# Tuning a nanobody against a VapC toxin, step by step

The surface this nanobody covers is part helix and part loop. The helices present tryptophan, leucine and tyrosine side chains among several acidic ones, while the neighbouring loops offer glycines, serines and exposed backbone. The patch belongs to a VapC family toxin from a type II toxin-antitoxin system in Verrucomicrobiales.

Target sequence: MKLLLDTCAALWWWDGSSRLSAAAEAALEEQSNEVALHQVTFLEIAIKHSRGKLGIPKAPQALVAEALEEYELAYHRLGDRDIVRLATLPLHHRDPFDRLLIAHALEHSLTVVTSDSKFAEYGVSVLW

Starting nanobody: QVQLVESGGGLVQPGGSLRLSCAASGSTYKYNARGWYRQAPGKQRELVAHITTDGYTNYADSVKGRFTISRDNAKNTVYLQMNSLKPEDTAVYYCNEHRALIIIYGNPDPGGNASWGQGTQVTVSS

The predicted pose of the binder on its target:
Amino acid sequence: MKLLLDTCAALWWWDGSSRLSAAAEAALEEQSNEVALHQVTFLEIAIKHSRGKLGIPKAPQALVAEALEEYELAYHRLGDRDIVRLATLPLHHRDPFDRLLIAHALEHSLTVVTSDSKFAEYGVSVLW
Amino acid sequence: QVQLVESGGGLVQPGGSLRLSCAASGSTYKYNARGWYRQAPGKQRELVAHITTDGYTNYADSVKGRFTISRDNAKNTVYLQMNSLKPEDTAVYYCNEHRALIIIYGNPDPGGNASWGQGTQVTVSS
């Protein structure tokens, strides 16, 4: 499978948190699966860190660089096609970060690892 | 596989100090969190302190200011300096290791990939 992390799932995984479901953890650690981190997640982490809303003990750039290496993640960047697809999404969410992840997942046929069941309302595959 | 061996437990008077050690062998992750947990008779195991590979720490409120966690990456050993000990600190102390880049949520029971030591008894009694 080709998996895409949402921000919360990524943070729980990197923390070793029990909040990550057993099914999500098994899928993320399965060698045959490709796991991607999107640039939008880096953006969200950076914004929350700068506002004191995310108690990360290191700079967001350092965290992301270490995560890409340690967990062997594919790094996906925001592209114009993601933005075009975003414009056609139904209005189930107002969070622009979630909508960009959904648009990217639809455009590239990715399964999103997320605890938010509303992602499935867009027709994207969800794993939790 | 990692193997963890605790040492340094014992009997101490209230107000006293102890230093626990946890030596690790065979660790496979570049980035990990090492922690100390404790379990008193009839109680659930609880987090005492965590430390990451790059030295970031987190403490339970009940021990903050009295206990200090530290690590020596060259010796693959984690320490817990326990000062101003109280009878309430009496417990079996366990060290653990799990894969982690960060400590945000203070997870008291990391997922099934955590490795645990056998425990060392700390008794604070007059």

Residues are numbered sequentially along each chain, not by an antibody scheme. Every mutation is in the nanobody, whose binding loops are CDR1, CDR2 and CDR3, and target residues are always identified as such. All structures and outcomes here are computed, so each change in binding is a prediction and not a measurement. Each step is built on the running best and compared with it.

## 1. What happens with Tyr29→Leu and Leu101→Pro?

The pair ranks far lower, and the starting design stays. In CDR1, Tyr29 only grazes target Glu70. In CDR3, Leu101 nestles among target Trp14, Leu63, Glu66, Ala67 and Tyr71, and its backbone hydrogen-bonds to that of Trp14. The variant cannot be placed reliably on the target. Proline, which lacks both leucine's reach and a backbone NH, is the likelier culprit, though the mutations are not tested separately.

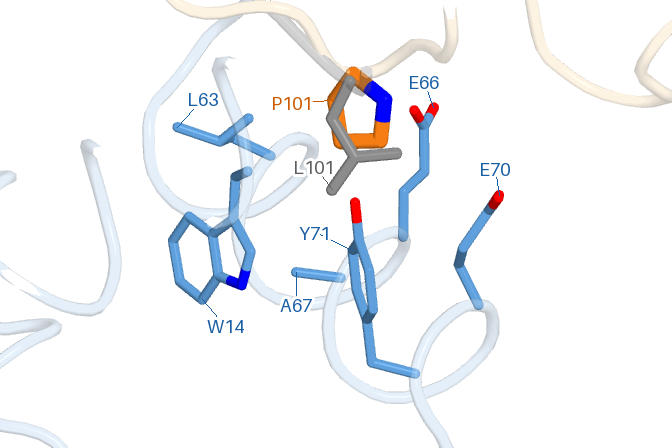
Leu101→Pro, with the old side chain in gray, the new one in orange, and target Trp14, Leu63, Glu66, Ala67, Glu70 and Tyr71 in blue. Each close-up shows one of several predicted models, with close polar atoms joined by dashes; only those that persist from model to model count as bonds in the text.

## 2. How does Tyr31→Met fare?

It is predicted to diminish binding sharply and is dropped. Tyr31 of CDR1 lies against target Glu66 and Glu70, a helical turn apart, and with methionine no dependable binding arrangement emerges. A flexible chain may be a poor substitute for a flat ring resting across those glutamates.

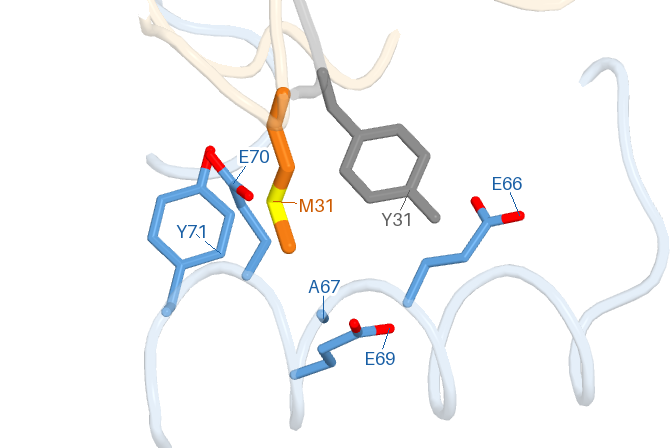
Tyr31→Met, overlaid on the earlier pose, beside target Glu66, Glu69 and Glu70.

## 3. What about Tyr31→Asp?

Aspartate is expected to hurt badly, so tyrosine stays. The variant's position on the target is again uncertain. Aspartate would bring negative charge next to target Glu66 and Glu70, but since neutral methionine also fares poorly, losing the ring is the simplest shared explanation.

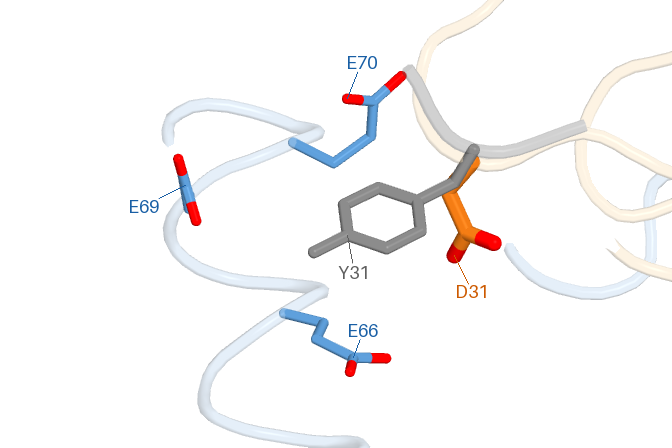
Tyr31→Asp, overlaid on the earlier pose, with target Glu66, Glu69 and Glu70.

## 4. What does Ala100→Phe do?

This CDR3 mutation ranks far lower and is discarded. Ala100 brushes target Trp14, Asp15 and Tyr71, whereas the phenylalanine variant yields no trustworthy complex. Light contact need not mean spare room, and the ring probably does not fit.

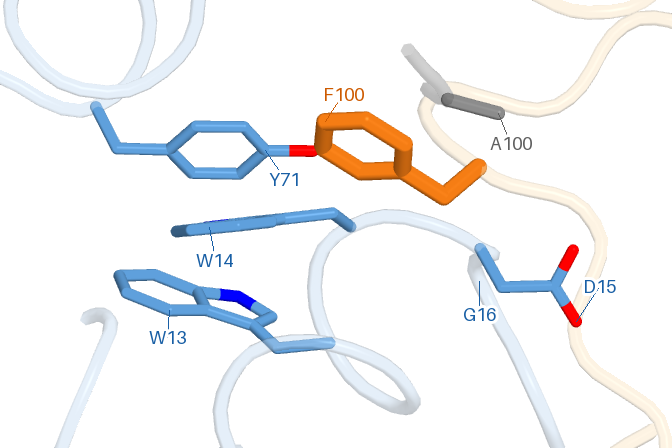
Ala100→Phe, set on the earlier pose, near target Trp14, Asp15 and Tyr71.

## 5. How do Ala33→Val and Tyr105→Pro fare?

Together they are predicted to boost binding, and this design becomes the running best. Position 33 in CDR1 has no lasting target contact before or after. In CDR3, Tyr105 leans on target Trp12, while proline rests against target Gly55.

Nearby, Ile104 gains packing against target Asp15 and Asn107 gains a hydrogen bond to it, although Ile102 loses touch with target Leu63. Proline's restricted backbone may settle the loop into a more suitable shape, but neither mutation can take the credit alone.

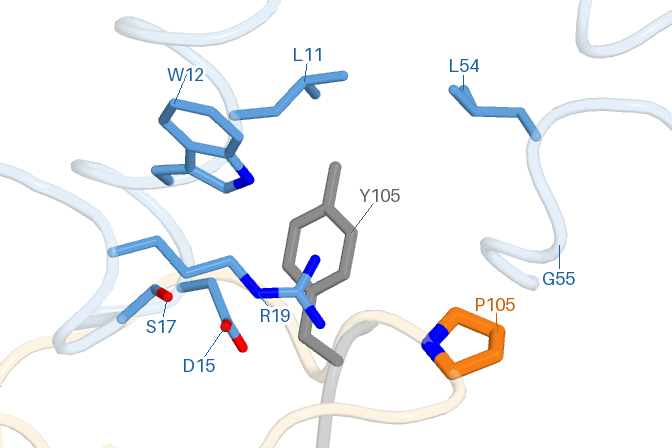
Tyr105→Pro among target residues including Trp12, Asp15 and Gly55.

## 6. What comes of Arg99→Lys and Gly111→Thr?

These CDR3 mutations are expected to hurt severely, and neither is kept. Arg99 forms salt bridges with target Glu29 and Glu70, hydrogen-bonds to the Glu70 backbone, and lies along target Glu70 and Tyr71. Gly111 just reaches target Gly16. The variant has no reliable placement. Lysine keeps the charge but lacks arginine's broad hydrogen-bonding head, and threonine restricts a flexible backbone, so either could be responsible.

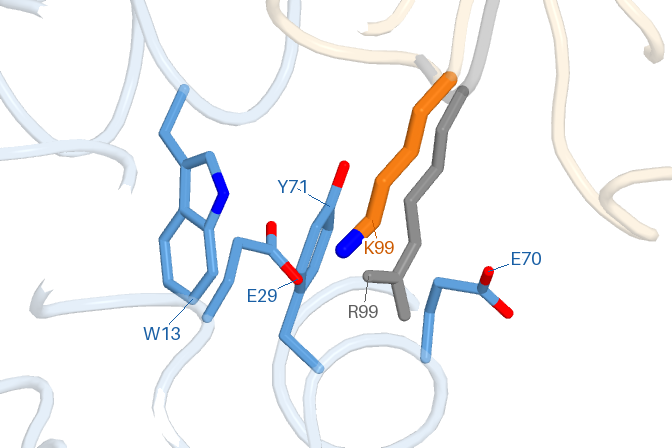
Arg99→Lys, overlaid on the earlier pose, with target Trp13, Glu29, Glu70 and Tyr71.

## 7. What do Pro108→Ser and Asp109→Ile change?

The design ranks about the same, so the running best stands. Position 108 in CDR3 makes no steady contact either way. Asp109 barely meets target Ser18, whereas Ile109 hydrogen-bonds to it through its backbone. The contacts do not explain why this brings no gain.

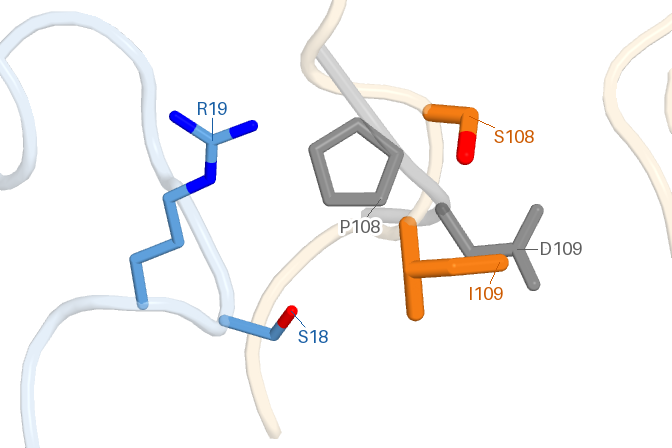
Pro108→Ser and Asp109→Ile beside target Ser18 and Arg19.

## 8. What is the effect of His98→Arg?

Arginine is expected to help and is carried forward. His98 in CDR3 hydrogen-bonds to the backbone of target Asp15 and sits against target Gly16. Arginine keeps these contacts and adds a salt bridge to Asp15, while Ile104 picks up packing with target Trp12. A longer, dependably positive side chain seems a better partner for the aspartate than a mostly neutral histidine.

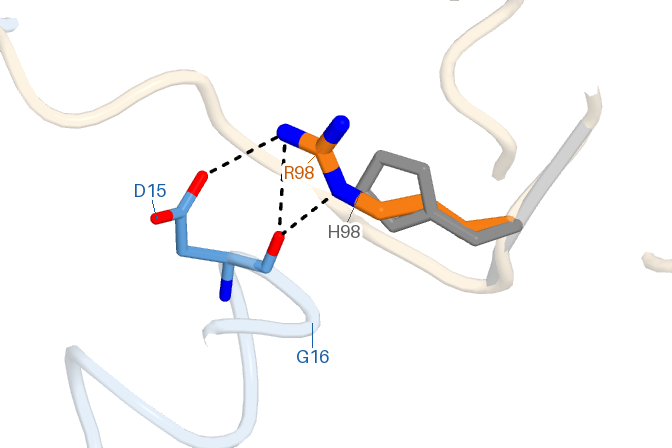
His98→Arg with target Asp15 and Gly16.

## 9. How does Asn58→Asp fare?

Predicted binding is essentially unchanged, and the mutation is not adopted. Neither residue at this CDR2 position holds a contact with the target, so the added negative charge probably has little to act on.

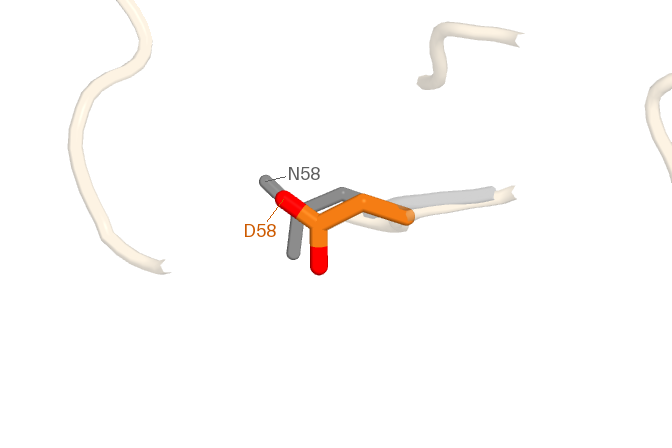
Asn58→Asp, with no target residue near enough to show.

## 10. What does Asp109→Ser do?

It ranks higher and joins the running best. By this point Asp109 already shares a backbone-to-backbone hydrogen bond with target Ser18. Serine retains it, and its backbone makes a further hydrogen bond to the same residue.

Isoleucine makes those bonds in step 7 without a gain, albeit in an earlier design and alongside another mutation. The bonds may therefore be only part of the story, with a small, neutral side chain perhaps suiting this spot.

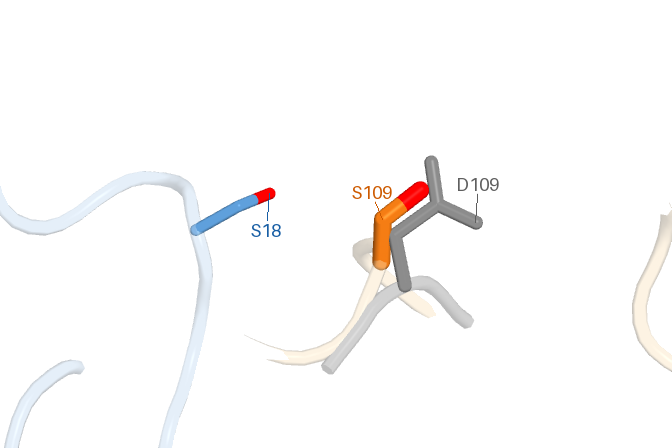
Asp109→Ser next to target Ser18.

## 11. What happens with Pro108→Thr?

The ranking holds roughly level, and proline stays. In the running best, Pro108 now rests against target Ser17 and Arg19. Threonine gives up that packing at no evident cost, which suggests it contributes little.

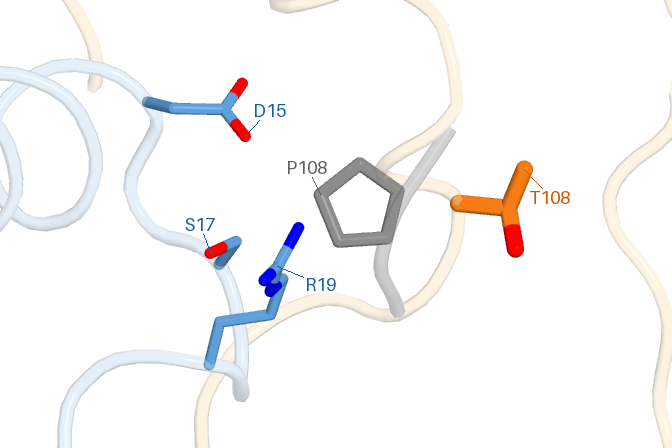
Pro108→Thr near target Asp15, Ser17 and Arg19.

## 12. What about Pro105→Ala?

Alanine is predicted to diminish binding and is set aside. Pro105 sits against target Gly55, which alanine hardly reaches. Glycine leaves the target backbone accessible, and proline's ring may cover it while also stiffening CDR3. This supports a role for proline in step 5, without settling what Val33 adds.

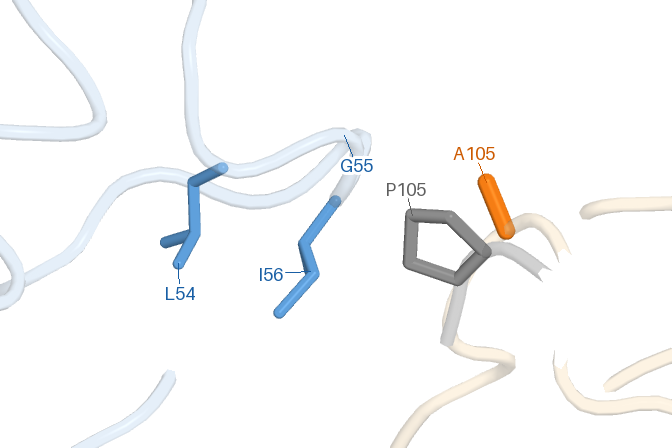
Pro105→Ala facing target Leu54, Gly55 and Ile56.

## 13. How does Asn58→Asp fare with Ser109 in place?

Once more it ranks about the same and is left out. Position 58 still has no steady target contact. Elsewhere, Asn113 in CDR3 gains packing against target Glu25, with no apparent benefit.

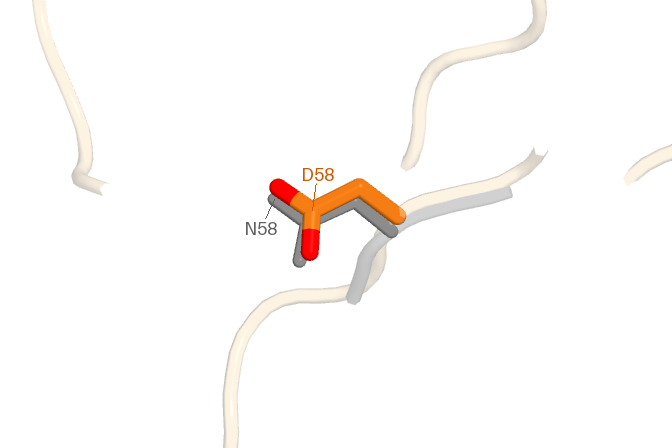
Asn58→Asp, with no target residue within drawing distance.

## 14. What comes of Arg98→Gln?

Glutamine is expected to hurt, so arginine remains. It still touches target Gly16 but loses the salt bridge and backbone hydrogen bond to target Asp15. Further along, Pro105 parts from target Gly55, and Ser109 loses its bonds to target Ser18.

New contacts appear, from Tyr31 to target Glu69, Ile104 to target Ile56 and Pro108 to target Ser17, but evidently do not compensate. Together with step 8, this points to the value of arginine's charge pairing.

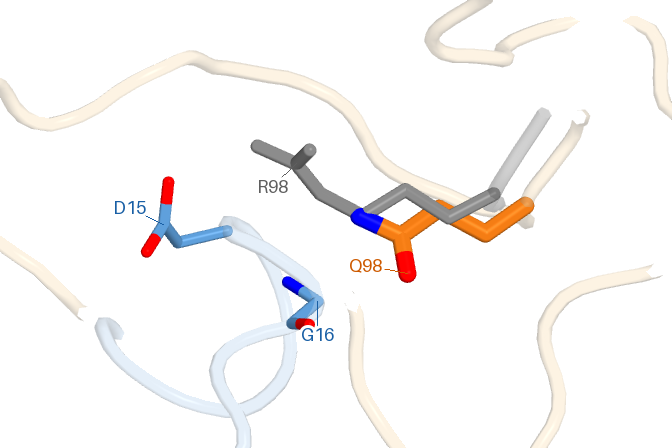
Arg98→Gln beside target Asp15 and Gly16.

## 15. What is the effect of Arg99→Tyr?

The variant ranks far lower and is not kept. Tyrosine still packs against target Glu70 and Tyr71 and can hydrogen-bond to Glu70. However, the salt bridges to target Glu29 and Glu70 vanish, as do the bond to the Glu70 backbone and Leu101's packing against that residue. Filling the space appears insufficient where these acidic side chains meet.

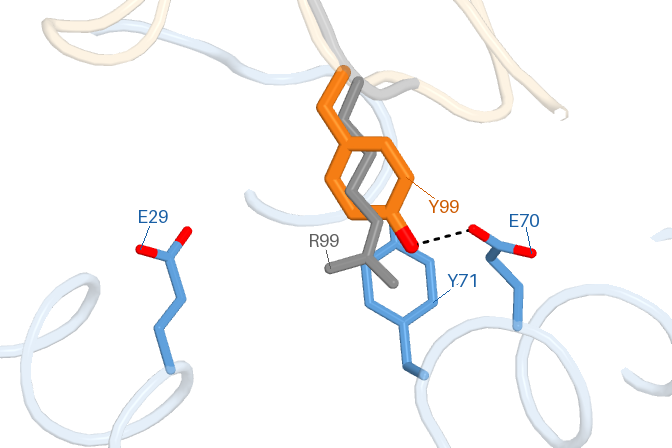
Arg99→Tyr with target Glu29, Glu70 and Tyr71.

## 16. What does Pro110→Thr change?

It is predicted to diminish binding, and the running best is retained. Pro110 in CDR3 only skims target Gly16 and Ser18, and threonine skims Gly16 alone. Next door, Ser109 loses its backbone-to-backbone bond with target Ser18. Proline may matter chiefly by holding its neighbour in position.

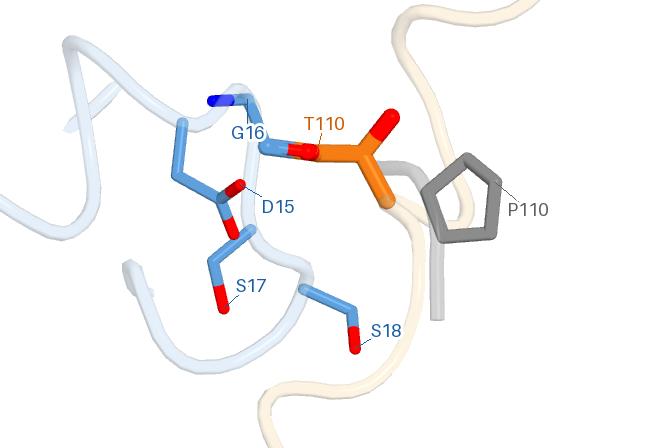
Pro110→Thr alongside target Asp15, Gly16, Ser17 and Ser18.

## 17. How do Tyr56→Phe and Ala100→Val fare?

The pair is expected to hurt greatly and is dropped. Tyr56 in CDR2 lies against target Pro57, while phenylalanine keeps no steady contact. Valine packs against target Asp15, as Ala100 now does.

The salt bridges from Asp54 to target Lys58 and from Arg98 to target Asp15 disappear. Leu101 loses contact with target Glu70, though its backbone gains a hydrogen bond to target Lys58. Extra bulk at position 100 could shift the interface, consistent with step 4, but the missing tyrosine hydroxyl may also matter.

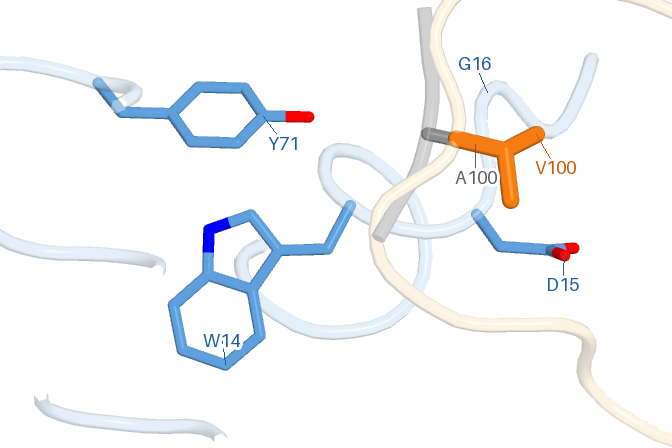
Ala100→Val among target Trp14, Asp15, Gly16 and Tyr71.

## 18. What happens with Arg98→Lys and Arg99→Tyr?

This combination ranks far lower, so both arginines stay. They pair with target Asp15, Glu29 and Glu70, and without them no convincing complex is predicted. Arg99→Tyr is already very costly alone, so the result says little about lysine at position 98.

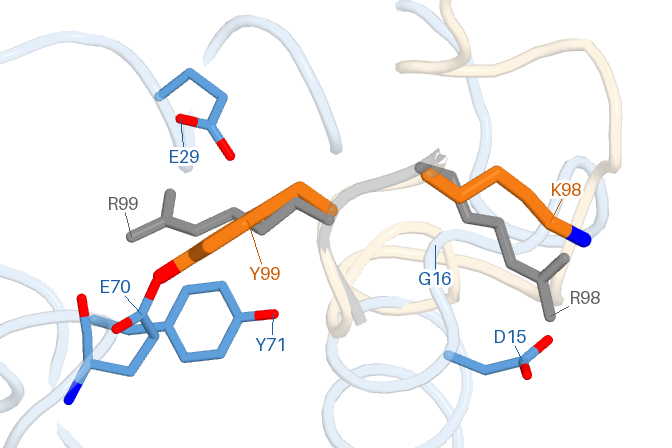
Arg98→Lys and Arg99→Tyr, overlaid on the earlier pose, near target Asp15, Glu29 and Glu70.

## The resulting design

The overall best is the design from step 10, which ranks far higher than the start and has a confidently predicted interface. It carries Ala33→Val, His98→Arg, Tyr105→Pro and Asp109→Ser.

Final nanobody: QVQLVESGGGLVQPGGSLRLSCAASGSTYKYNVRGWYRQAPGKQRELVAHITTDGYTNYADSVKGRFTISRDNAKNTVYLQMNSLKPEDTAVYYCNERRALIIIPGNPSPGGNASWGQGTQVTVSS

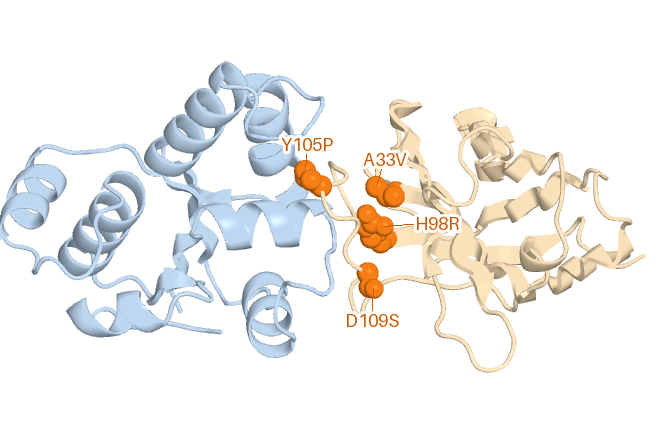
The whole final complex, with the target in pale blue, the nanobody in pale orange and the changed side chains as orange spheres.

## What this target wants from a binder

The predictions favor a CDR3 that combines positive charge with hydrophobic packing. Arginine is preferred at position 98, facing target Asp15, and at 99, facing target Glu29 and Glu70. Leu101 and Ile102 cover the patch around target Trp14 and Leu63, although neither is tested alone.

They also favor small or shape-setting residues along that loop: alanine at 100, proline at 105 and 110, and serine at 109, whose backbone meets target Ser18. Outside CDR3, they support keeping Tyr31 against the target's acidic helix. Asp54 and Tyr56 engage target Lys58 and Pro57, with their individual importance unresolved.

The changes to avoid, by these predictions, are removing either arginine, the ring at 31 or the prolines at 105 and 110, enlarging position 100, and probably putting proline at 101. Positions 58 and 108 tolerate the substitutions tried, with no predicted gain in binding.